The target was a bacterial DUF4440 domain-containing protein: MNSSFEHALAHHLDTIRRKDIKAFCDTLIQDERLTLILPNGTLMQGYDAIAEFHQHWFADPDWSMTLEQLSTTQTAEMANALFSVVYDDLDPDGKPYRLRYFLSLTFVLEDEQWRLLLDQNTMLPDHSG

The starting binder was a nanobody: QVQLQESGGGLVQPGGSLRLSCAASGSNFENNYFGWYRQDPGKGRELVALILPLGNTQYAGSVKGRFTISRDNAKNTVYLEMSSLKPEDTAVYYCNALEPPKILRLRDFWGQGTQVTVSS

Structure prediction before any mutation:
């Protein structure tokens, strides 16, 4: 089994880029510990709710993300990666809009596999002002 | 455009029960995410319960086991069943809807709020 954090992180991000819901869900902790904080501050906890959210999100072809990795920190059983995100999308009228936020991803090593535990997003203030 | 109309608040003794209702109109109810939030004076709104389109739910730790959120797609109504009420549950309770299709741009819709008072 390939268990390096760097491989697990790259794989996780690739599933998001490809919008592959099954592969994405296989990278997650699949119990009540899984946590998602959305850019608008909505808190979701538990695998079932978070998987359902991503199924909706991945079904939308309009959005894309550009990620800049800012840091990683790793211990024996936990690791974190921090990114600056530019999120491009179309509103319902077809008009482009852009969001900017920090993305913090925390993984744990369990049963020799790195799996996502916490996905936290922090919306950045309007950069134009 | 989602419009939300709340009902069911009131005065109740500790240990009592209330059922809050949120009638939703003007949008595709089946695809909306719904939540109940509550607000103490001078503080921000706290998530109490969330229900997703397929029925998955989430609760604040302080209400787990006492509160139940549900949805009735046939009636376009979201409910919060509250039992074993405590004085600290006293707050204005708000129904919230999150309307797709742009989940990360999330359009929030809010009801007017309904007062729940648990008087010891």
């Amino acid at each position: 089994m390939n268990s390096s954090f760097e491989h697990a992180l790259a794989h996780h991000l690739d599933t998001i880029r490809r919008k592959d819901i099954k592969a994405f869900c296989d990278t997650l902790i699949q119990d009540e510990r899984l946590t998602l904080i959305l850019p608008n501050g909505t808190l979701m906890q538990g695998y079932d709710a978070i998987a359902e959210f991503h199924q909706h999100w991945f079904a939308d072809p309009d959005w894309s993300m550009t990620l800049e990795q800012l840091s990683t920190t790793q211990t024996a059983e936990m690791a974190n990666a921090l990114f600056s995100v530019v999120y491009d999308d179309l509103d319902p009228d077809g008009k482009p809009y852009r969001l900017r936020y920090f993305l913090s991803l925390t993984f744990v090593l369990e049963d020799e596999q790195w799996r996502l535990l916490l996905d936290q997003n922090t919306m950045l203030p309007d950069h134009s002002g | 455009q989602v419009q939300l109309q709340e009902s069911g608040g009131g005065l109740v003794q500790p240990g009592g029960s209330l059922r809050l209702s949120c009638a939703a109109s003007g949008s595709n109810f089946e695809n909306n995410y719904f939540g109940w939030y509550r607000q103490d004076p001078g503080k921000g709104r706290e998530l109490v319960a969330l229900i997703l389109p397929l029925g998955n739910t989430q609760y604040a730790g302080s209400v787990k086991g006492r509160f139940t959120i549900s949805r009735d797609n046939a009636k376009n109504t979201v409910y919060l069943e509250m039992s074993s009420l405590k004085p600290e549950d006293t707050a204005v309770y708000y129904c919230n809807a999150l309307e797709p299709p742009k989940i990360l741009r999330l359009r929030d819709f809010w009801g007017q709020g309904t007062q729940v008072t648990v008087s010891s």

Residues are numbered sequentially along each chain, not by an antibody scheme. Every structure and binding outcome here was computed, not measured.

The site combined a helical stretch of the target (Ala49, Glu52, Phe53, His56, Trp57), strand residues such as Met44, Gln45, Tyr87 and Tyr97, and an acidic cluster (Asp60, Asp62, Asp89). The nanobody met it with Tyr33 of CDR1, positions 50 to 58 of CDR2 and positions 102 to 106 of CDR3. Each mutant was compared with the parent sequence, meaning the best design up to that point.

## Mutant 1: Leu104Val

The binder's Leu104, in CDR3, lay against target Pro39, Trp57 and Tyr87. The model predicted improved binding for Leu104Val, which became the parent sequence. Valine touched target Tyr97 and Leu99 instead, while the binder's Ile103 picked up target Pro39, Tyr87 and Tyr101. A few contacts elsewhere were lost, but the compact, β-branched side chain may have helped the loop settle against this hydrophobic surface.

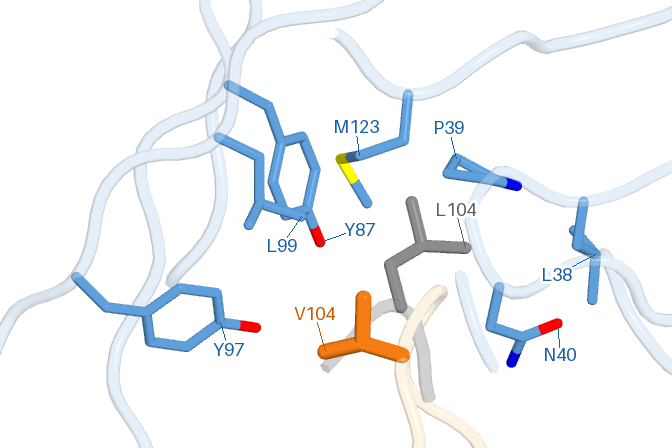
Leu104Val near target Pro39, Tyr87, Tyr97 and Leu99, with the old side chain gray, the new one orange and target residues blue. Only one of the repeated predictions is pictured each time, with dashes for its possible hydrogen bonds; the discussion ignores those that don't recur across predictions.

## Mutant 2: Leu52Val

In CDR2, Leu52 rested on Ala49 and Glu52 of the target helix. The Leu52Val variant was predicted to be a far worse binder than the parent sequence and was discarded. No reliable bound structure emerged, so it is only a guess that valine was too short to reach the helix.

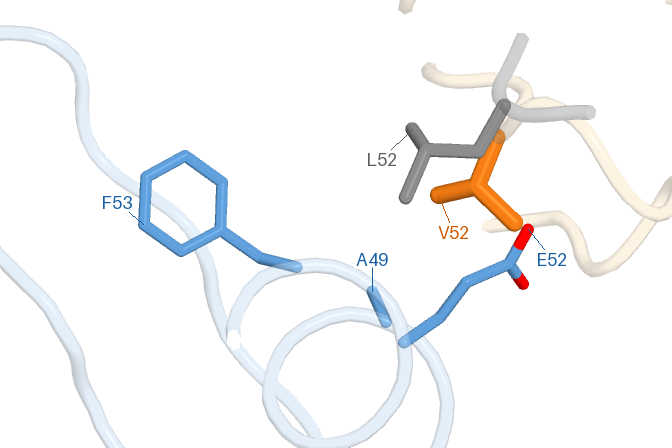
Leu52Val beside target Ala49, Glu52 and Phe53.

## Mutant 3: Leu52Phe

The same leucine, contacting target Ala49 and Glu52, was swapped for an aromatic residue. In the prediction, Leu52Phe hurt binding severely, and leucine stayed. Again the binder could not be placed with confidence. With both a smaller and a larger side chain faring badly, this spot seemed to select for shape as well as hydrophobicity.

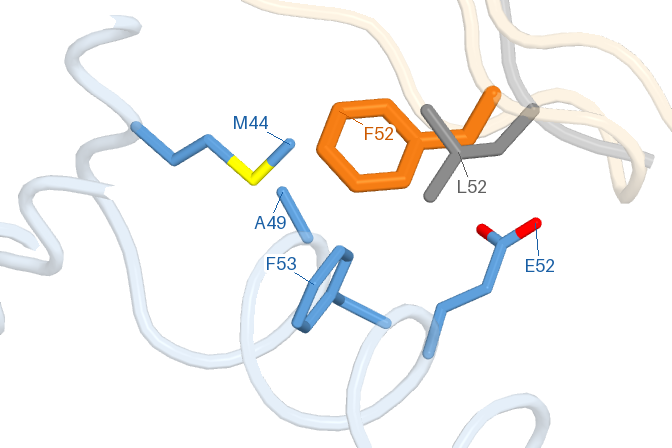
Leu52Phe beside target Met44, Ala49, Glu52 and Phe53.

## Mutant 4: Gln58Thr

Gln58 of CDR2 touched target Met44 and hydrogen-bonded to the backbone of target Gln45. Gln58Thr improved predicted affinity and was carried forward. Threonine preserved both interactions. The binder's Leu50 also regained contact with target Met44, its Leu52 reached target Phe53, and its Lys64 formed a salt bridge with target Glu32. Making the same bond with a shorter side chain probably let CDR2 sit more snugly.

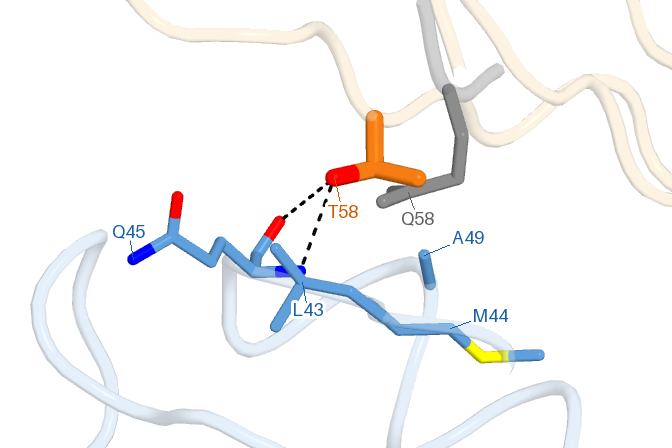
Gln58Thr beside target Leu43, Met44 and Gln45.

## Mutant 5: Leu106Pro

Leu106 of CDR3 only grazed target Leu38 and Asn40. Modelling of Leu106Pro showed improved binding, and it joined the parent sequence. Proline itself merely brushed target Pro92. The gains lay elsewhere: binder Tyr33, Leu52 and Lys102 packed against target His56, Met44 and Asp60, respectively, though binder Val104 left target Leu99. Proline restricts the backbone and may have steadied CDR3 in a useful conformation.

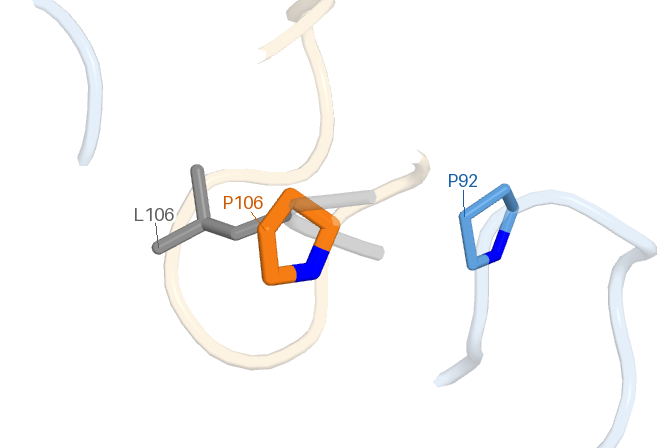
Leu106Pro near target Pro92, with the old binder laid onto the new pose.

## Mutant 6: Tyr33Leu

Tyr33 of CDR1 touched target Phe53 and His56 and hydrogen-bonded to the histidine. The Tyr33Leu variant was predicted to bind about as well as the parent sequence and was not kept. Leucine made no consistent target contact, and binder Leu52 lost target Met44. The tyrosine's interactions apparently contributed less than their appearance suggested.

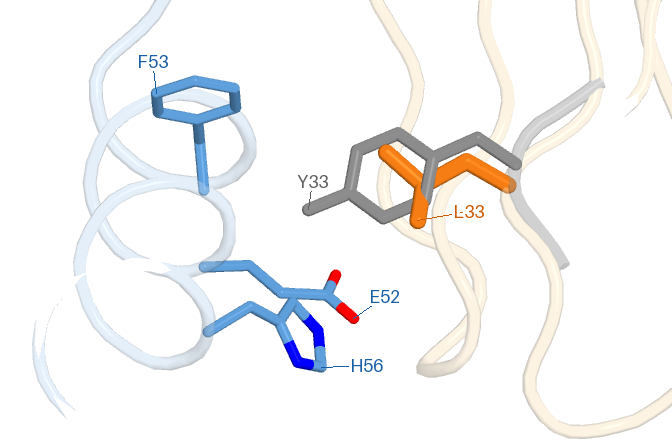
Tyr33Leu beside target Glu52, Phe53 and His56.

## Mutant 7: Leu54Gly/Val104Ile

The binder's Leu54 leaned on target Glu52 and bonded to it through the backbone, while its Val104 by now contacted target Trp57 and Tyr87. Together, Leu54Gly/Val104Ile helped predicted binding, and both edits were adopted. Glycine retained the backbone hydrogen bond, and isoleucine added target Phe53 to the valine's partners. Isoleucine may have filled the aromatic patch better while remaining β-branched, and glycine may have eased the CDR2 turn, but neither edit was tested alone.

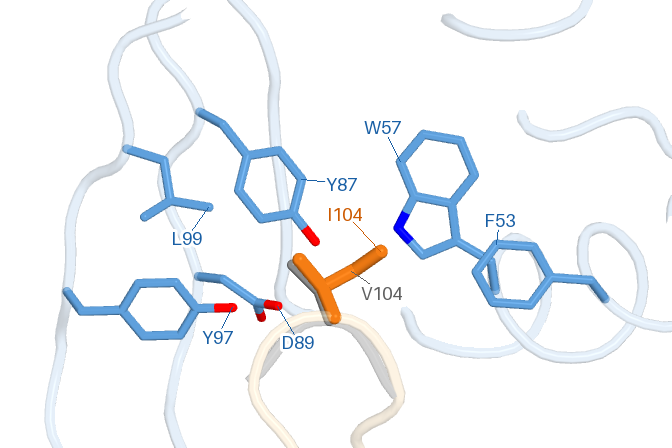
Val104Ile among target Phe53, Trp57 and Tyr87.

## Mutant 8: Tyr33Phe

This edit removed the hydroxyl from binder Tyr33, which packed against and hydrogen-bonded to target His56. Tyr33Phe left predicted affinity essentially as it was, so tyrosine remained. The ring still met His56 without the hydrogen bond, and binder Leu52 lost target Met44 and Ala49. As with leucine at this position, the bond appeared dispensable.

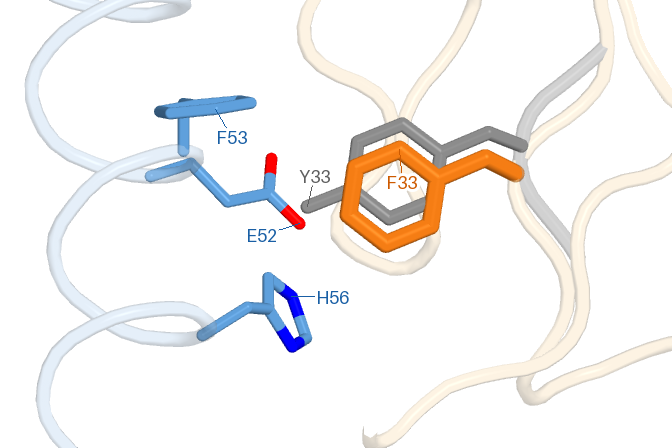
Tyr33Phe beside target Glu52, Phe53 and His56.

## Mutant 9: Gly54Ala/Thr57Val

In CDR2, Gly54 made its backbone bond to target Glu52, and Thr57 lightly touched target Gln45 and Ala49. The model gave roughly unaltered binding for Gly54Ala/Thr57Val, and neither edit was retained. Alanine kept the bond, and valine stayed just as peripheral. A main-chain interaction can survive a side-chain swap, which probably explained the tolerance at position 54.

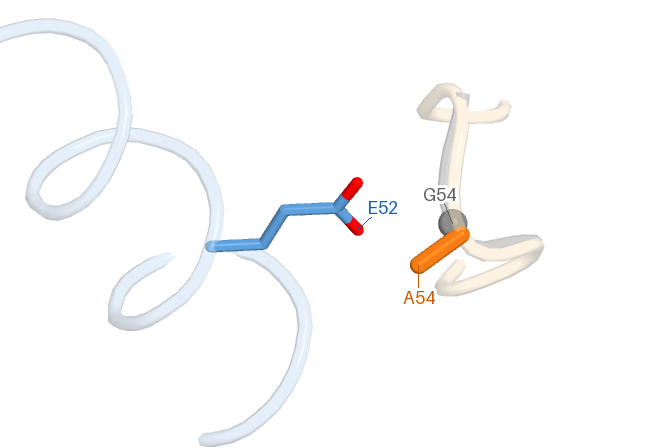
Gly54Ala beside target Glu52.

## Mutant 10: Thr58Leu/Pro106Leu

Binder Thr58 contacted target Met44 and bonded to the target's Gln45 backbone, while binder Pro106 skimmed target Pro92. The Thr58Leu/Pro106Leu variant was a much worse predicted binder than the parent sequence and was dropped.

The pose shifted. Leu58 touched target Met44 and Ala49 but had no side-chain group for the hydrogen bond, and Leu106 met target Asp91, Pro92 and Tyr97. Binder Ile103 gained backbone bonding to target Asn40, while binder Tyr33 and Leu52 lost target His56 and Phe53, respectively. The new contacts evidently did not compensate for losing a polar anchor and a loop restraint, though the blame could not be divided.

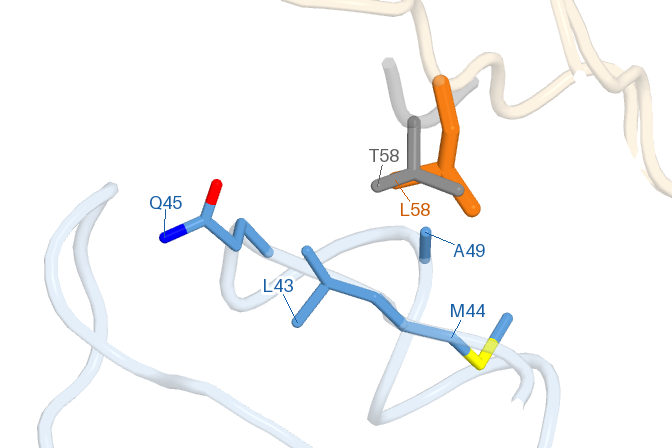
Thr58Leu beside target Met44, Gln45 and Ala49.

## Mutant 11: Tyr33Arg/Arg105Val

The binder's Tyr33 engaged target His56, and its Arg105 lay against target Tyr97. When modelled, Tyr33Arg/Arg105Val hurt binding badly, so the parent sequence stood. There was no trustworthy complex to inspect. A charge beside the target's aromatic residues could have been costly, as could a branched residue at 105, but the two effects were not separated.

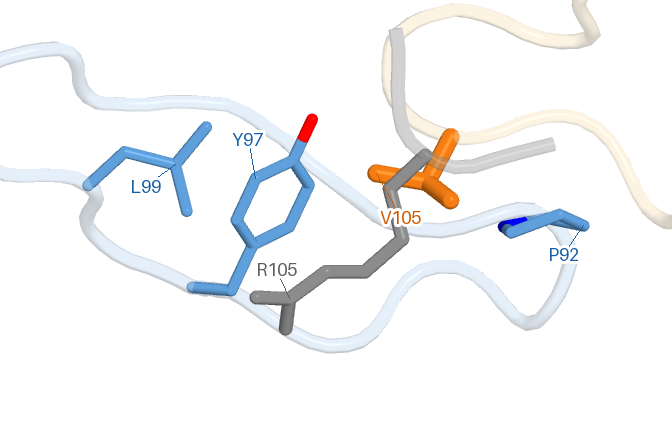
Arg105Val near target Pro92, Tyr97 and Leu99, with the variant laid onto the earlier design's pose.

## Mutant 12: Ile104Pro

Binder Ile104 nestled against target Phe53, Trp57 and Tyr87. Ile104Pro sharply weakened predicted affinity and was rejected. Proline kept target Tyr87 but traded Phe53 and Trp57 for Pro39, Leu99 and Tyr101, and contacts shifted in all three binder loops. Unlike at position 106, its ring probably imposed an unsuitable backbone shape, besides withdrawing a side chain from the aromatic patch.

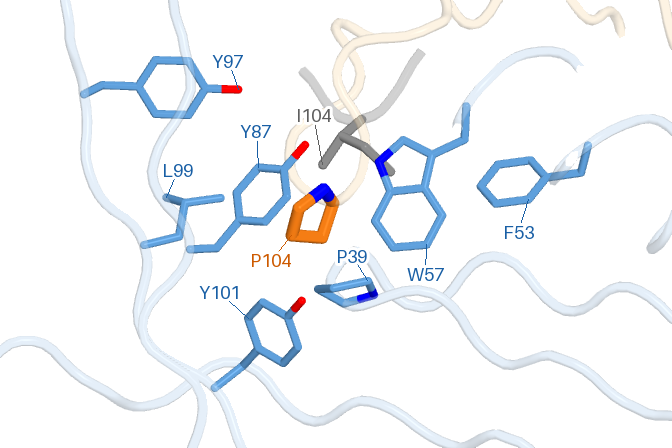
Ile104Pro among target Pro39, Phe53, Trp57, Tyr87, Leu99 and Tyr101.

## Mutant 13: Arg107Lys

Arg107 of CDR3 touched target Pro92 and formed a salt bridge with target Asp93. Computed binding for Arg107Lys was about unchanged, and arginine stayed. Lysine maintained the Pro92 contact but not the salt bridge. Ion pairs at an interface's edge compete with water, so this one may have been worth little.

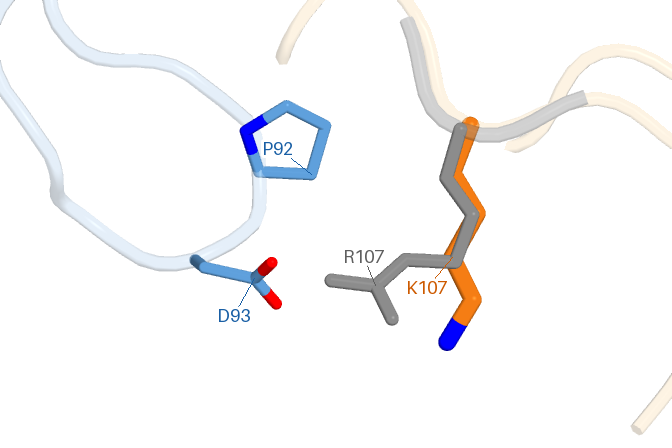
Arg107Lys beside target Pro92 and Asp93.

## Mutant 14: Ile103Gln

Ile103 of CDR3 sat against target Phe53, His56 and Trp57. The Ile103Gln variant was predicted to bind far worse than the parent sequence and was set aside. Glutamine kept only Trp57. Binder Tyr33 moved from target His56 to Met44, which binder Leu52 no longer touched. A polar amide was probably a poor substitute for hydrocarbon among these rings, since it is costly to strip of water.

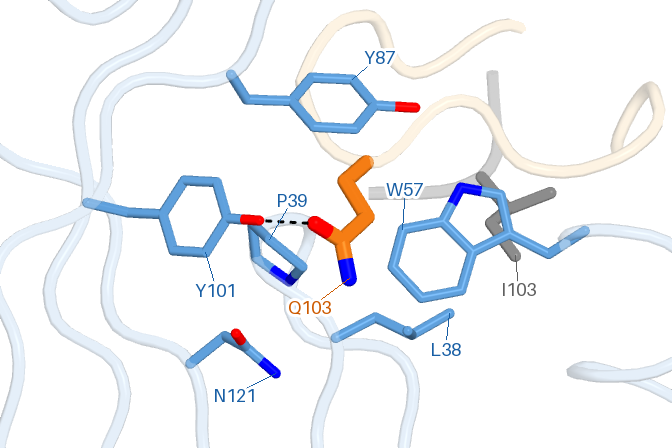
Ile103Gln near target Pro39, Trp57 and Tyr87, with the old binder laid onto the new pose.

## Mutant 15: Arg107Asn

This edit removed the charge of binder Arg107, which contacted target Pro92 and paired with target Asp93. Arg107Asn neither clearly helped nor hurt predicted binding and was not adopted. Asparagine still touched Pro92, supporting the idea that the salt bridge was optional.

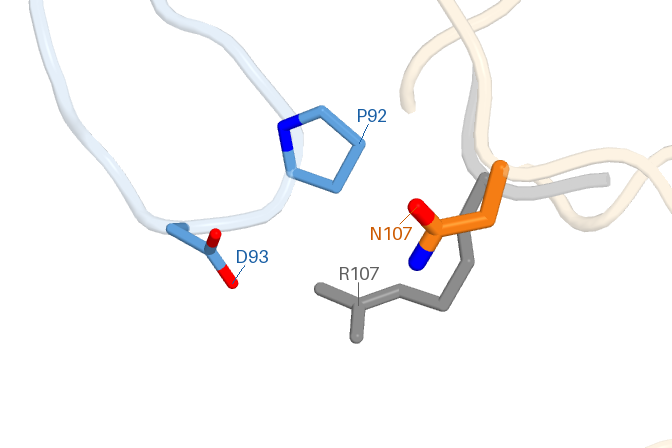
Arg107Asn beside target Pro92 and Asp93.

## Mutant 16: Leu52Phe

Phenylalanine was tried again at binder position 52, where leucine now contacted target Met44, Ala49, Glu52 and Phe53. Leu52Phe weakened predicted affinity, though less drastically than before, and leucine was retained. This time a bound structure emerged, with the ring keeping every partner except Ala49. The flat ring seemed to fit between the target's strand and helix less well than leucine.

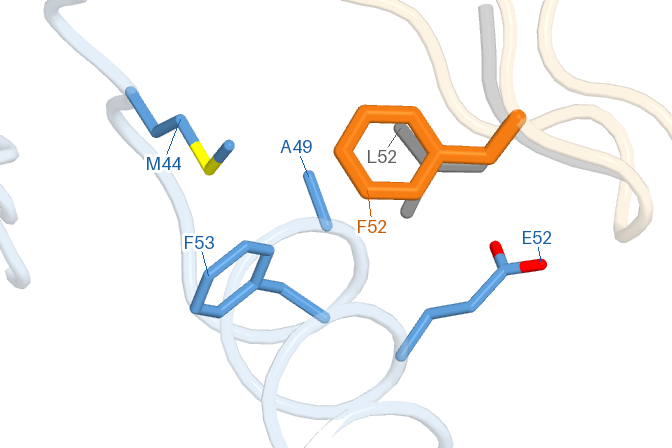
Leu52Phe among target Met44, Ala49, Glu52 and Phe53.

## Mutant 17: Arg105Asn

The binder's Arg105 rested against target Tyr97. The model showed about the same binding for Arg105Asn, leaving the parent sequence unchanged. Asparagine also reached Tyr97, suggesting that this contact needed neither arginine's length nor its charge.

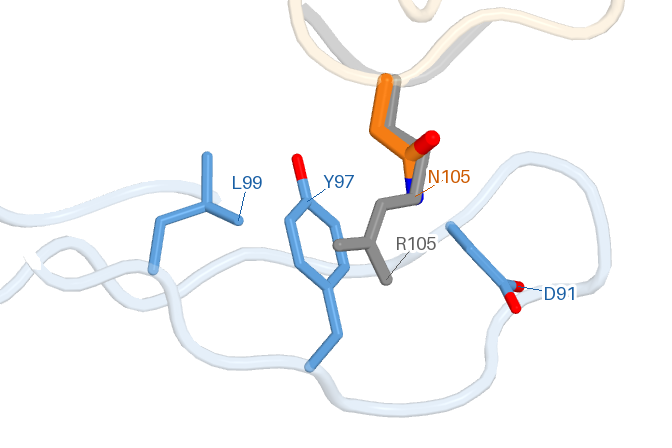
Arg105Asn near target Asp91, Tyr97 and Leu99.

## What the target wants from a binder

The best design was mutant 7, with this sequence: QVQLQESGGGLVQPGGSLRLSCAASGSNFENNYFGWYRQDPGKGRELVALILPGGNTTYAGSVKGRFTISRDNAKNTVYLEMSSLKPEDTAVYYCNALEPPKIIRPRDFWGQGTQVTVSS

It carried Leu54Gly/Gln58Thr/Leu104Ile/Leu106Pro relative to the start and was predicted to bind far better, with a confidently modelled interface.

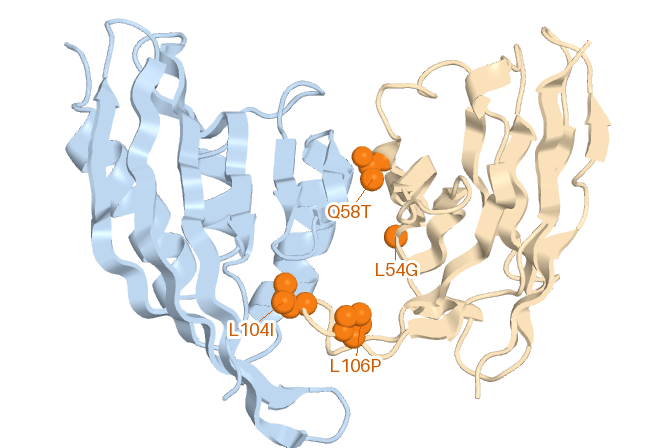
The final complex, with the target pale blue, the binder pale orange and the side chains that differ from the start as orange spheres.

The predictions favored branched aliphatic side chains at the center: isoleucines at binder positions 103 and 104 against target Phe53, His56, Trp57 and Tyr87, and leucine at 52 between target Met44 and the helix. Around these, they favored threonine at 58 to bond with the target's Gln45 backbone, and proline at 106, probably to shape CDR3. A small residue at 54 sufficed for the backbone bond to target Glu52.

Binder Lys102 paired with target Asp60, Asp62 and Asp89, and binder Asn56 bonded to target Glu52, but neither was edited, so their importance remained untested. Binder positions 33, 105 and 107 tolerated the single edits tried, with no predicted gain.

The predictions argued against valine or phenylalanine at 52, glutamine at 103 and proline at 104, and against the pairs Thr58Leu/Pro106Leu and Tyr33Arg/Arg105Val. Overall, they favored a close hydrophobic fit at the center, with more freedom at the edge.